Client: How does a nanobody grip a helical surface where exposed aromatic and aliphatic side chains lie among charged ones? The target is a flavin reductase from Micromonosporaceae.

Target sequence: MEHNPDRPSWRCGVCGLPWPCDPAREHLARGRNRVDLAVLMWDHLEEAARDMPQAPASDLFDRFLRWTS

Starting nanobody: QVQLVESGGGLVQPGGSLRLSCAASGFTFSSYSMGWFRQDPGKEREFVAALIISLNLAAYADSVKGRFTISRDNAKNTLYLQMNNPKPEDTAVYYCARGKGGHPSIVPELYDYWGQGTQVTVSS

This is the structural model for those sequences.
């Protein structure tokens, strides 16, 4: 089972935690250097911001980007 | 040509304050996300703070949140880092950097132009 987000909630469809969950983070990082990962996660942050306009931008930054370094 | 010039570094006592400035030229300053990074000898550059235009957000590393403030003055083409309550662990060379395109992030590779750096030393 792949840990993908259910939209528009962005909860993991497998474990129910906020995506990206730990297994998703592991999968997203696999085979990507940190630059490609950061670009990918930026893309997802923009999608999530459109789906969740009430979410503070700082929370989305912490959730989607902080772990990619 | 793009230039970023940091100033304001120096020796500061723990609990004091220091303001770093970054004078920008050669590009439309207001159109770019900007960031501050720092580097200890023998280590990679570490994210400190960024102004992210697409999110209208000032983002911070956890280690400086609540103590440092990033800001910009678009009329003066200047980026600032206000460093309040600095700690010995904040001792580093601080770099101003311009974000590439629309993807500024916490990784240095997503910044295309860098200043020469300014040394900040927090006495122990």
């Amino acid at each position: 089972m792949e840990h993908n987000p259910d939209r528009p909630s962005w909860r993991c469809g497998v474990c129910g935690l906020p995506w990206p969950c730990d297994p998703a983070r592991e999968h997203l990082a696999r085979g990507r250097n940190r630059v490609d990962l950061a670009v990918l996660m930026w893309d997802h942050l923009e999608e999530a911001a459109r789906d969740m306009p009430q979410a503070p931008a700082s929370d989305l930054f912490d959730r989607f980007l902080r772990w990619t370094s | 040509q793009v230039q970023l010039v940091e100033s304001g570094g120096g020796l500061v006592q723990p609990g004091g304050s220091l303001r770093l400035s970054c004078a920008a030229s050669g590009f439309t300053f207001s159109s770019y996300s900007m960031g501050w990074f720092r580097q200890d000898p023998g280590k990679e550059r570490e994210f400190v703070a960024a102004l992210i235009i697409s999110l209208n957000l000032a983002a911070y590393a956890d280690s400086v949140k609540g103590r440092f403030t990033i800001s910009r003055d678009n009329a003066k083409n200047t980026l600032y880092l206000q460093m309040n309550n600095p700690k010995p662990e904040d001792t580093a060379v601080y770099y101003c950097a311009r974000g590439k395109g629309g993807h500024p992030s916490i990784v240095p590779e997503l910044y295309d132009y860098w200043g020469q750096g300014t040394q900040v030393t927090v006495s122990s």

Consultant: It has to cover the greasy parts without stranding a charge away from water. Every structure and binding outcome here is computed by a model, not measured. Numbering runs sequentially along each chain, not by an antibody scheme, and each round is compared with the incumbent, the best design so far.

Client: Binder Ile106, in CDR3, rests against target Phe61, Arg66 and Ser69. Is I106V favourable or unfavourable for binding?

Consultant: Neither; it is predicted to be neutral, so the incumbent stays. Valine loses Arg66 but keeps the other two, and binder framework residue Phe47 meets Phe61. The extra carbon seems dispensable.

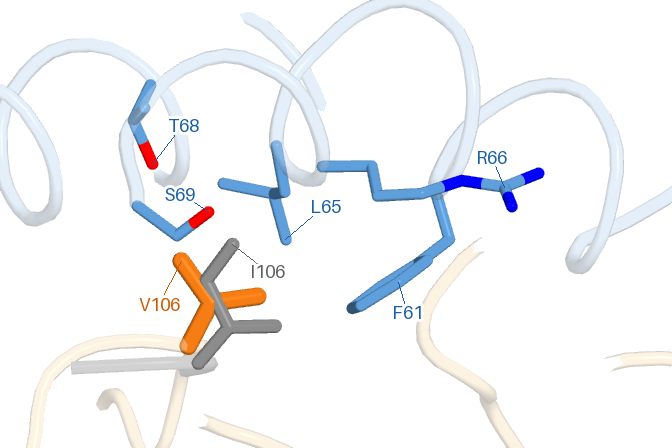
I106V near target Phe61, Arg66 and Ser69, with the old side chain gray, the new one orange and target residues blue. Only one of the repeated predictions is pictured each time, with dashes for its possible hydrogen bonds; the discussion ignores those that don't recur across predictions.

Client: Ser105, in CDR3, grazes target Ala38. How does S105T look?

Consultant: Unremarkable, with predicted binding about unchanged, and it is not kept. Threonine packs against target Ala38, Trp42 and Leu65, but binder Leu55 loses target Leu45, perhaps offsetting the gain.

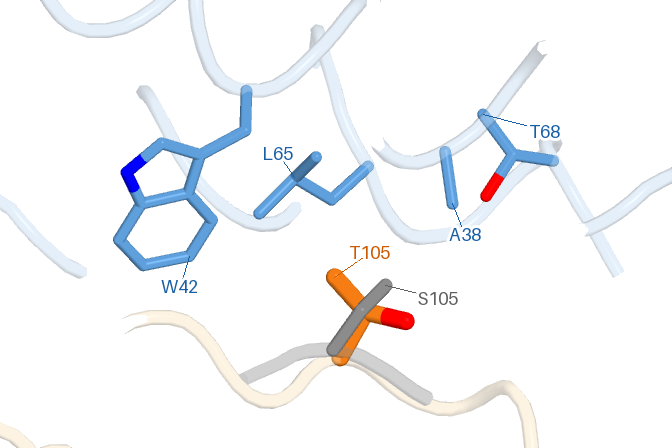
S105T with target Ala38, Trp42 and Leu65.

Client: Ile52, in CDR2, touches target Trp42 and Phe61. What does I52R do to affinity?

Consultant: Lowers it sharply, by prediction. The model finds no convincing pose, probably because a long, charged side chain fits badly where isoleucine covers two aromatic rings.

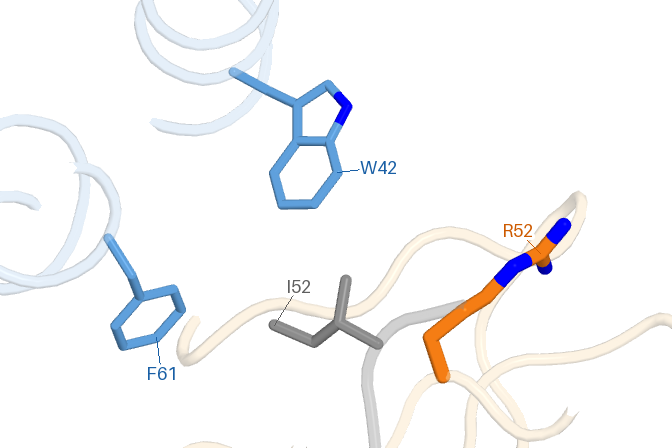
I52R laid onto the earlier design's pose, with target Trp42 and Phe61.

Client: In CDR3, Pro104 lies against target Trp42, and Leu110 against target Val39. Is the variant with P104F and L110V worse than the incumbent?

Consultant: Yes, it is predicted to be far worse, with no reliable pose. Phenylalanine adds bulk and removes proline's backbone constraint, while valine shortens the reach. This round cannot separate those effects.

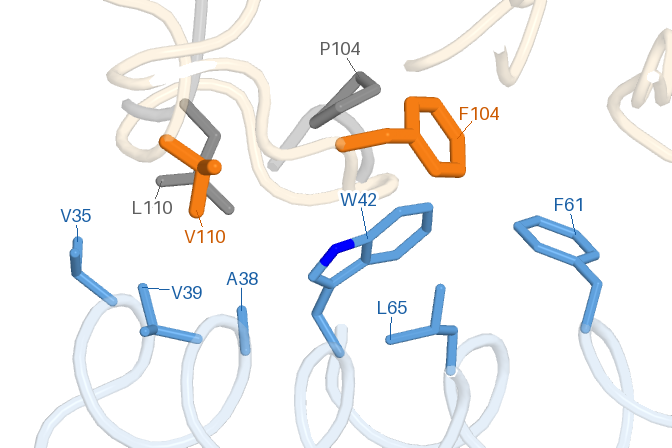
P104F and L110V with target Val35, Val39 and Trp42.

Client: Ser33 in CDR1 and Gly102 in CDR3 have no lasting target contact. Are S33D and G102N together favourable or unfavourable?

Consultant: Favourable in the prediction, and both enter the incumbent. Asn102 forms a backbone hydrogen bond with target Trp42, while Asp33 makes no steady contact. Replacing glycine may settle the loop, but neither replacement can be credited alone.

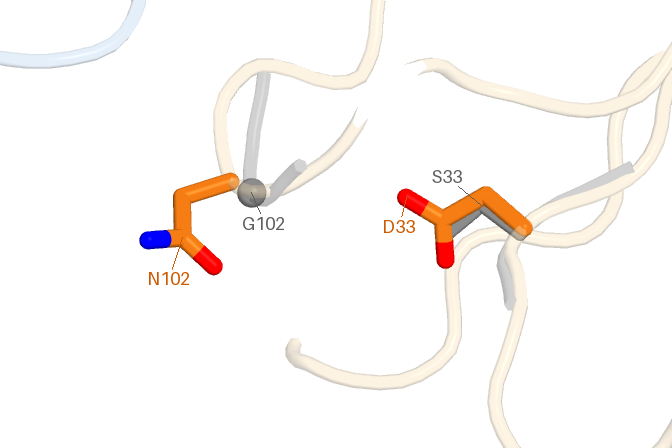
G102N and S33D, with no target residue close enough to be drawn.

Client: Ala59, in CDR2, touches target Phe61, and Ile106 touches target Phe61, Arg66 and Ser69. How do A59P and I106Y look?

Consultant: Poor; predicted binding deteriorates. Both keep Phe61. Tyrosine trades Ser69 for target Leu65 and hydrogen-bonds to target Asp62, while the binder's own Asp62 stops packing against Arg66. Proline may strain the backbone, or tyrosine may crowd its neighbours.

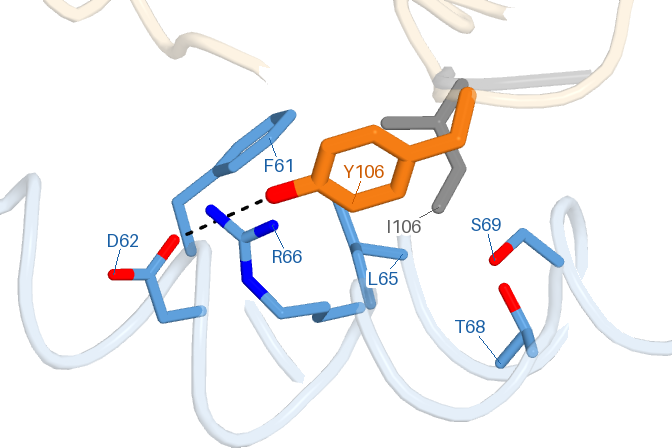
I106Y with target Phe61, Asp62, Leu65 and Arg66.

Client: In CDR3, Asn102 has that backbone bond to target Trp42, and Val107 leans on target Arg34. What do N102E and V107D do to affinity?

Consultant: Lower it greatly, in the model. The backbone bond survives, and Asp107 forms a salt bridge with Arg34, but binder Glu109 loses its own. The new acid seems merely to displace an existing partner, and Glu102 may bring an unwelcome charge.

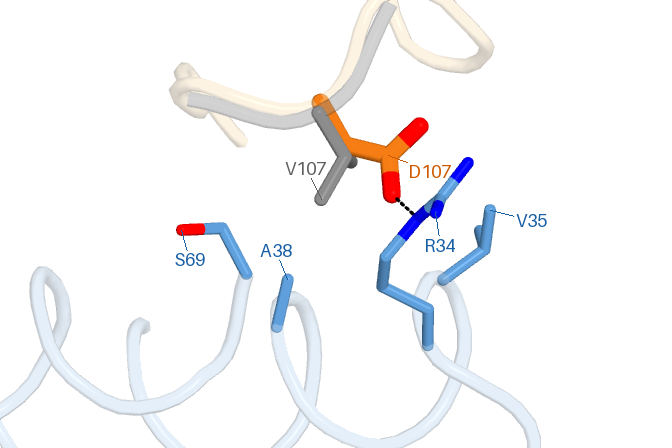
V107D with target Arg34, Val35 and Ala38.

Client: In CDR2, Leu55 touches target Trp42, and Leu57 touches target Ala57, Ser58 and Phe61. Is the variant with L55Q and L57K worse?

Consultant: Yes, far worse by prediction, and it has no trustworthy pose. An amide and a charged amine probably make poor cover for this largely nonpolar patch, though their shares of the loss are unknown.

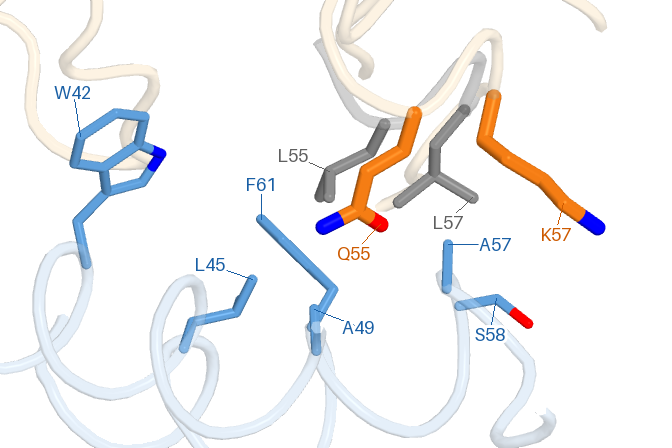
L55Q and L57K with target Trp42, Leu45, Ala57 and Phe61.

Client: In CDR3, His103 contacts target Val39 and Trp42, and Pro104 also contacts Trp42. Are H103G and P104V favourable or unfavourable?

Consultant: Unfavourable, as modelled. Both only brush Trp42, with valine also grazing target Leu65. Removing the two rings probably thins the packing and loosens the loop.

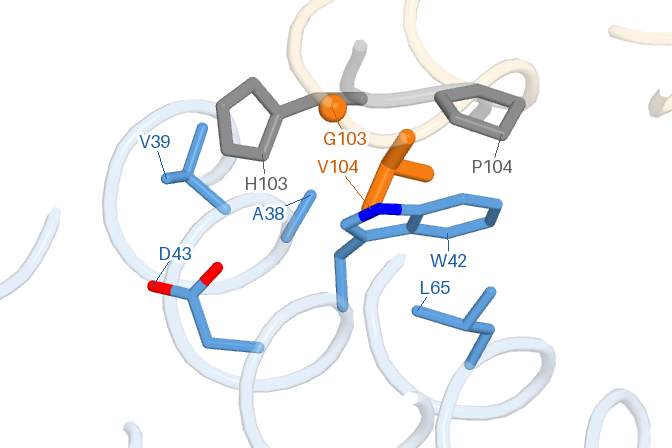
P104V and H103G with target Val39, Trp42 and Leu65.

Client: Gly99, in CDR3, has no steady target contact. How does G99L look?

Consultant: Very promising: predicted binding improves greatly, making this the incumbent. Leu99 has no steady contact either, but its neighbours shift. Binder Asn102 now hydrogen-bonds to target Trp42 and Glu46, and Pro104 gains target Ala38. Binder His103 leaves Val39 and Trp42, and Ile106 leaves Arg66. Leucine plausibly braces the loop in a better-fitting shape.

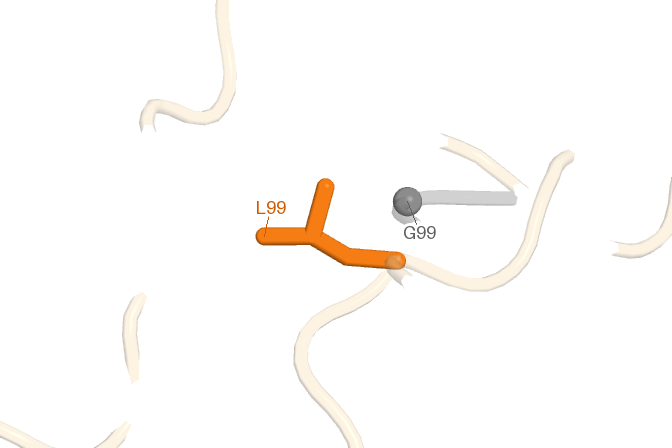
G99L, with no target residue near enough to be shown.

Client: Leu110 now only skims target Val35 and Val39. What does L110I do to affinity?

Consultant: Lowers it steeply, the model predicts. Isoleucine packs against Val35, but binder Asn102 loses Glu46 and retains only a backbone bond to Trp42, and Pro104 loses target Leu65. Branching next to the backbone may disturb the loop.

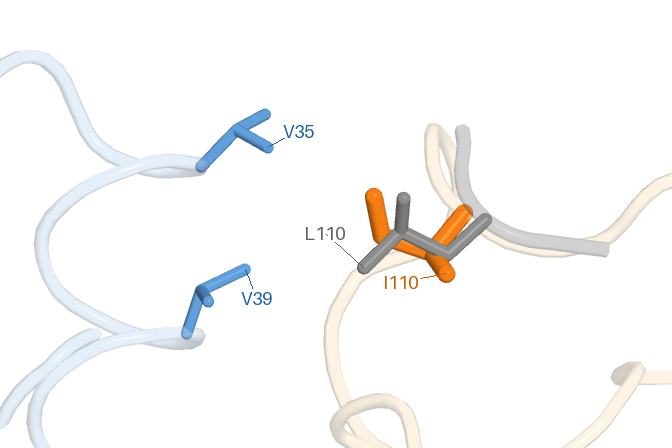
L110I with target Val35 and Val39.

Client: Binder Ala59 sits against target Phe61. Is the A59S variant worse than the incumbent?

Consultant: Yes, it is predicted to be much worse. Serine still touches Phe61, so the contacts do not explain it. Burying a hydroxyl beside the ring may be costly.

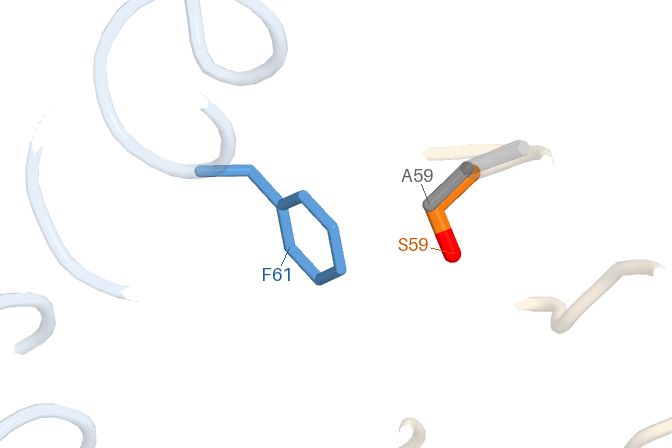
A59S with target Phe61.

Client: Leu55 touches target Trp42 and Leu45, and Pro104 now touches target Ala38, Val39, Trp42 and Leu65. Are L55M and P104Y favourable or unfavourable?

Consultant: Strongly unfavourable, by prediction. Methionine adds target Ala57, and tyrosine exchanges Ala38 and Val39 for Phe61. Binder His103 regains Val39 and Trp42 and hydrogen-bonds to target Asp43, but Asn102 loses both hydrogen bonds and Ile52 loses Phe61. The large ring may force this rearrangement, though methionine could contribute.

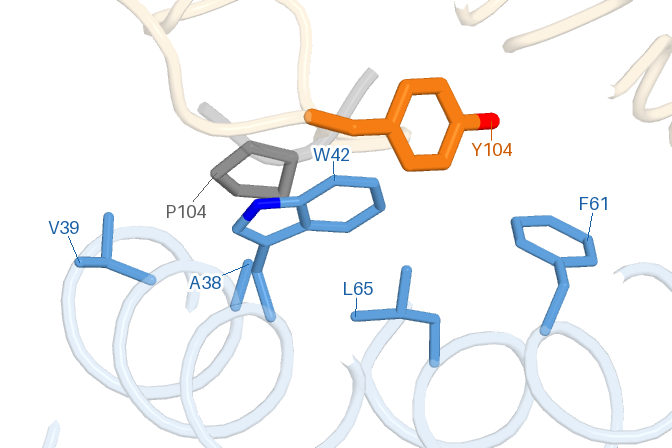
P104Y with target Ala38, Val39, Trp42, Phe61 and Leu65.

Client: Leu110 has its light contact with target Val35 and Val39. How does L110V look alone?

Consultant: Very poor; predicted binding deteriorates badly. Valine makes no steady target contact. Since isoleucine touches the target and also suffers, leucine's shape probably matters more than its direct contacts.

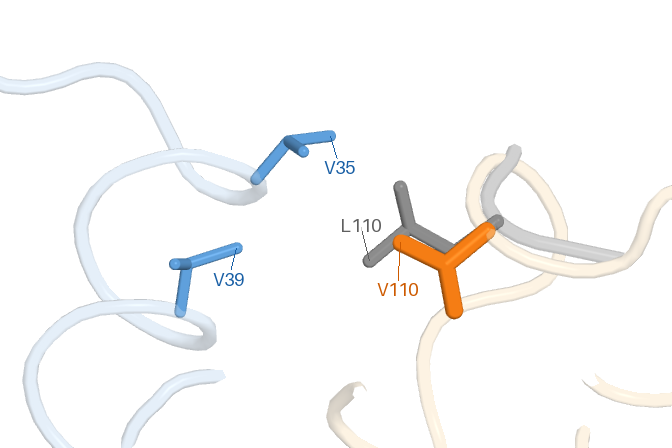
L110V with target Val35 and Val39.

Client: Binder Leu57 lies over target Ala57, Ser58 and Phe61. What does L57I do to affinity?

Consultant: Lowers it, in the model. Isoleucine keeps Ala57 and Phe61 but loses Ser58. The two side chains are similarly greasy, so the branch position is the likely cause.

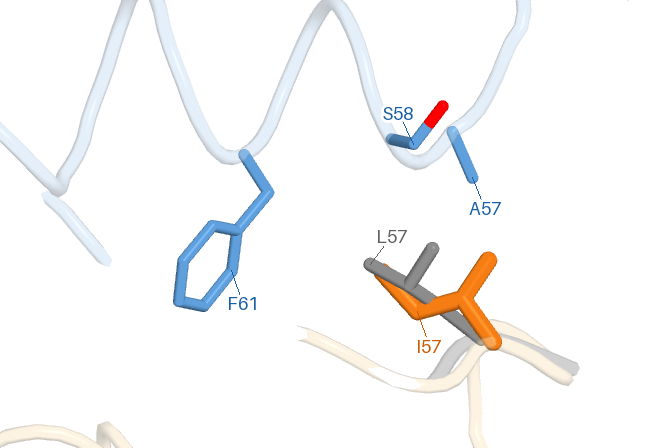
L57I with target Ala57, Ser58 and Phe61.

Client: Binder Ile52 bridges target Trp42 and Phe61. Is the I52A variant worse?

Consultant: Yes, far worse in the prediction. Alanine holds neither ring. Together with the arginine result, this suggests the position needs nonpolar bulk.

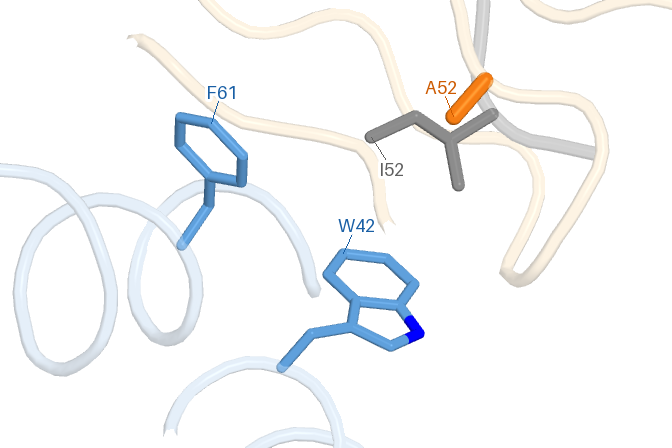
I52A with target Trp42 and Phe61.

Client: Which design comes out best overall?

Consultant: The one carrying S33D, G99L and G102N. It is predicted to bind far better than the start, with a confidently modelled interface.

Final sequence: QVQLVESGGGLVQPGGSLRLSCAASGFTFSSYDMGWFRQDPGKEREFVAALIISLNLAAYADSVKGRFTISRDNAKNTLYLQMNNPKPEDTAVYYCARLKGNHPSIVPELYDYWGQGTQVTVSS

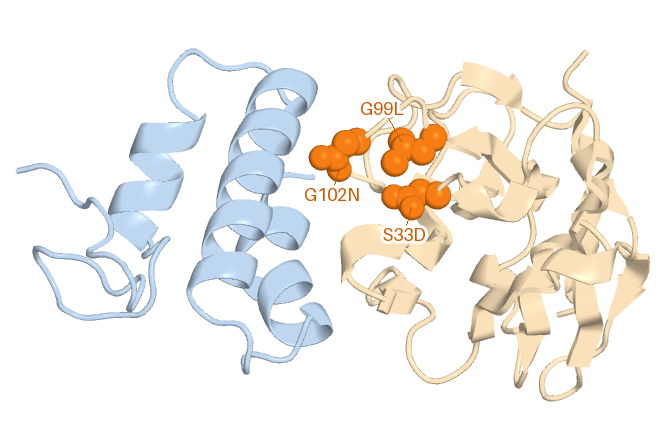
The final complex, with the target pale blue, the binder pale orange and side chains that differ from the start as orange spheres.

Client: So what does this target want from a binder?

Consultant: The predictions favour close-fitting nonpolar cover for target Trp42 and Phe61. In the binder's CDR2, that means isoleucine at 52, leucines at 55 and 57, and alanine at 59. In CDR3, Pro104 packs against Trp42 and its neighbours, while position 106 accepts isoleucine or valine beside Phe61. The evidence for 55 and 104 comes only from paired replacements.

Polar partners sit around that core: binder Asn102 hydrogen-bonds to target Trp42 and Glu46, binder Glu109 pairs with target Arg34, and binder Asp62 with target Arg66. The predictions also favour leucines at binder positions 99 and 110, which hardly touch the target and probably support CDR3.

They argue against charged or polar groups in the CDR2 patch, shrinking position 52, and branching next to the backbone at 57 or 110. Less certainly, they discourage large aromatics at 104 and extra acids at 102 and 107. A new contact is worth little if it costs the ones already in place.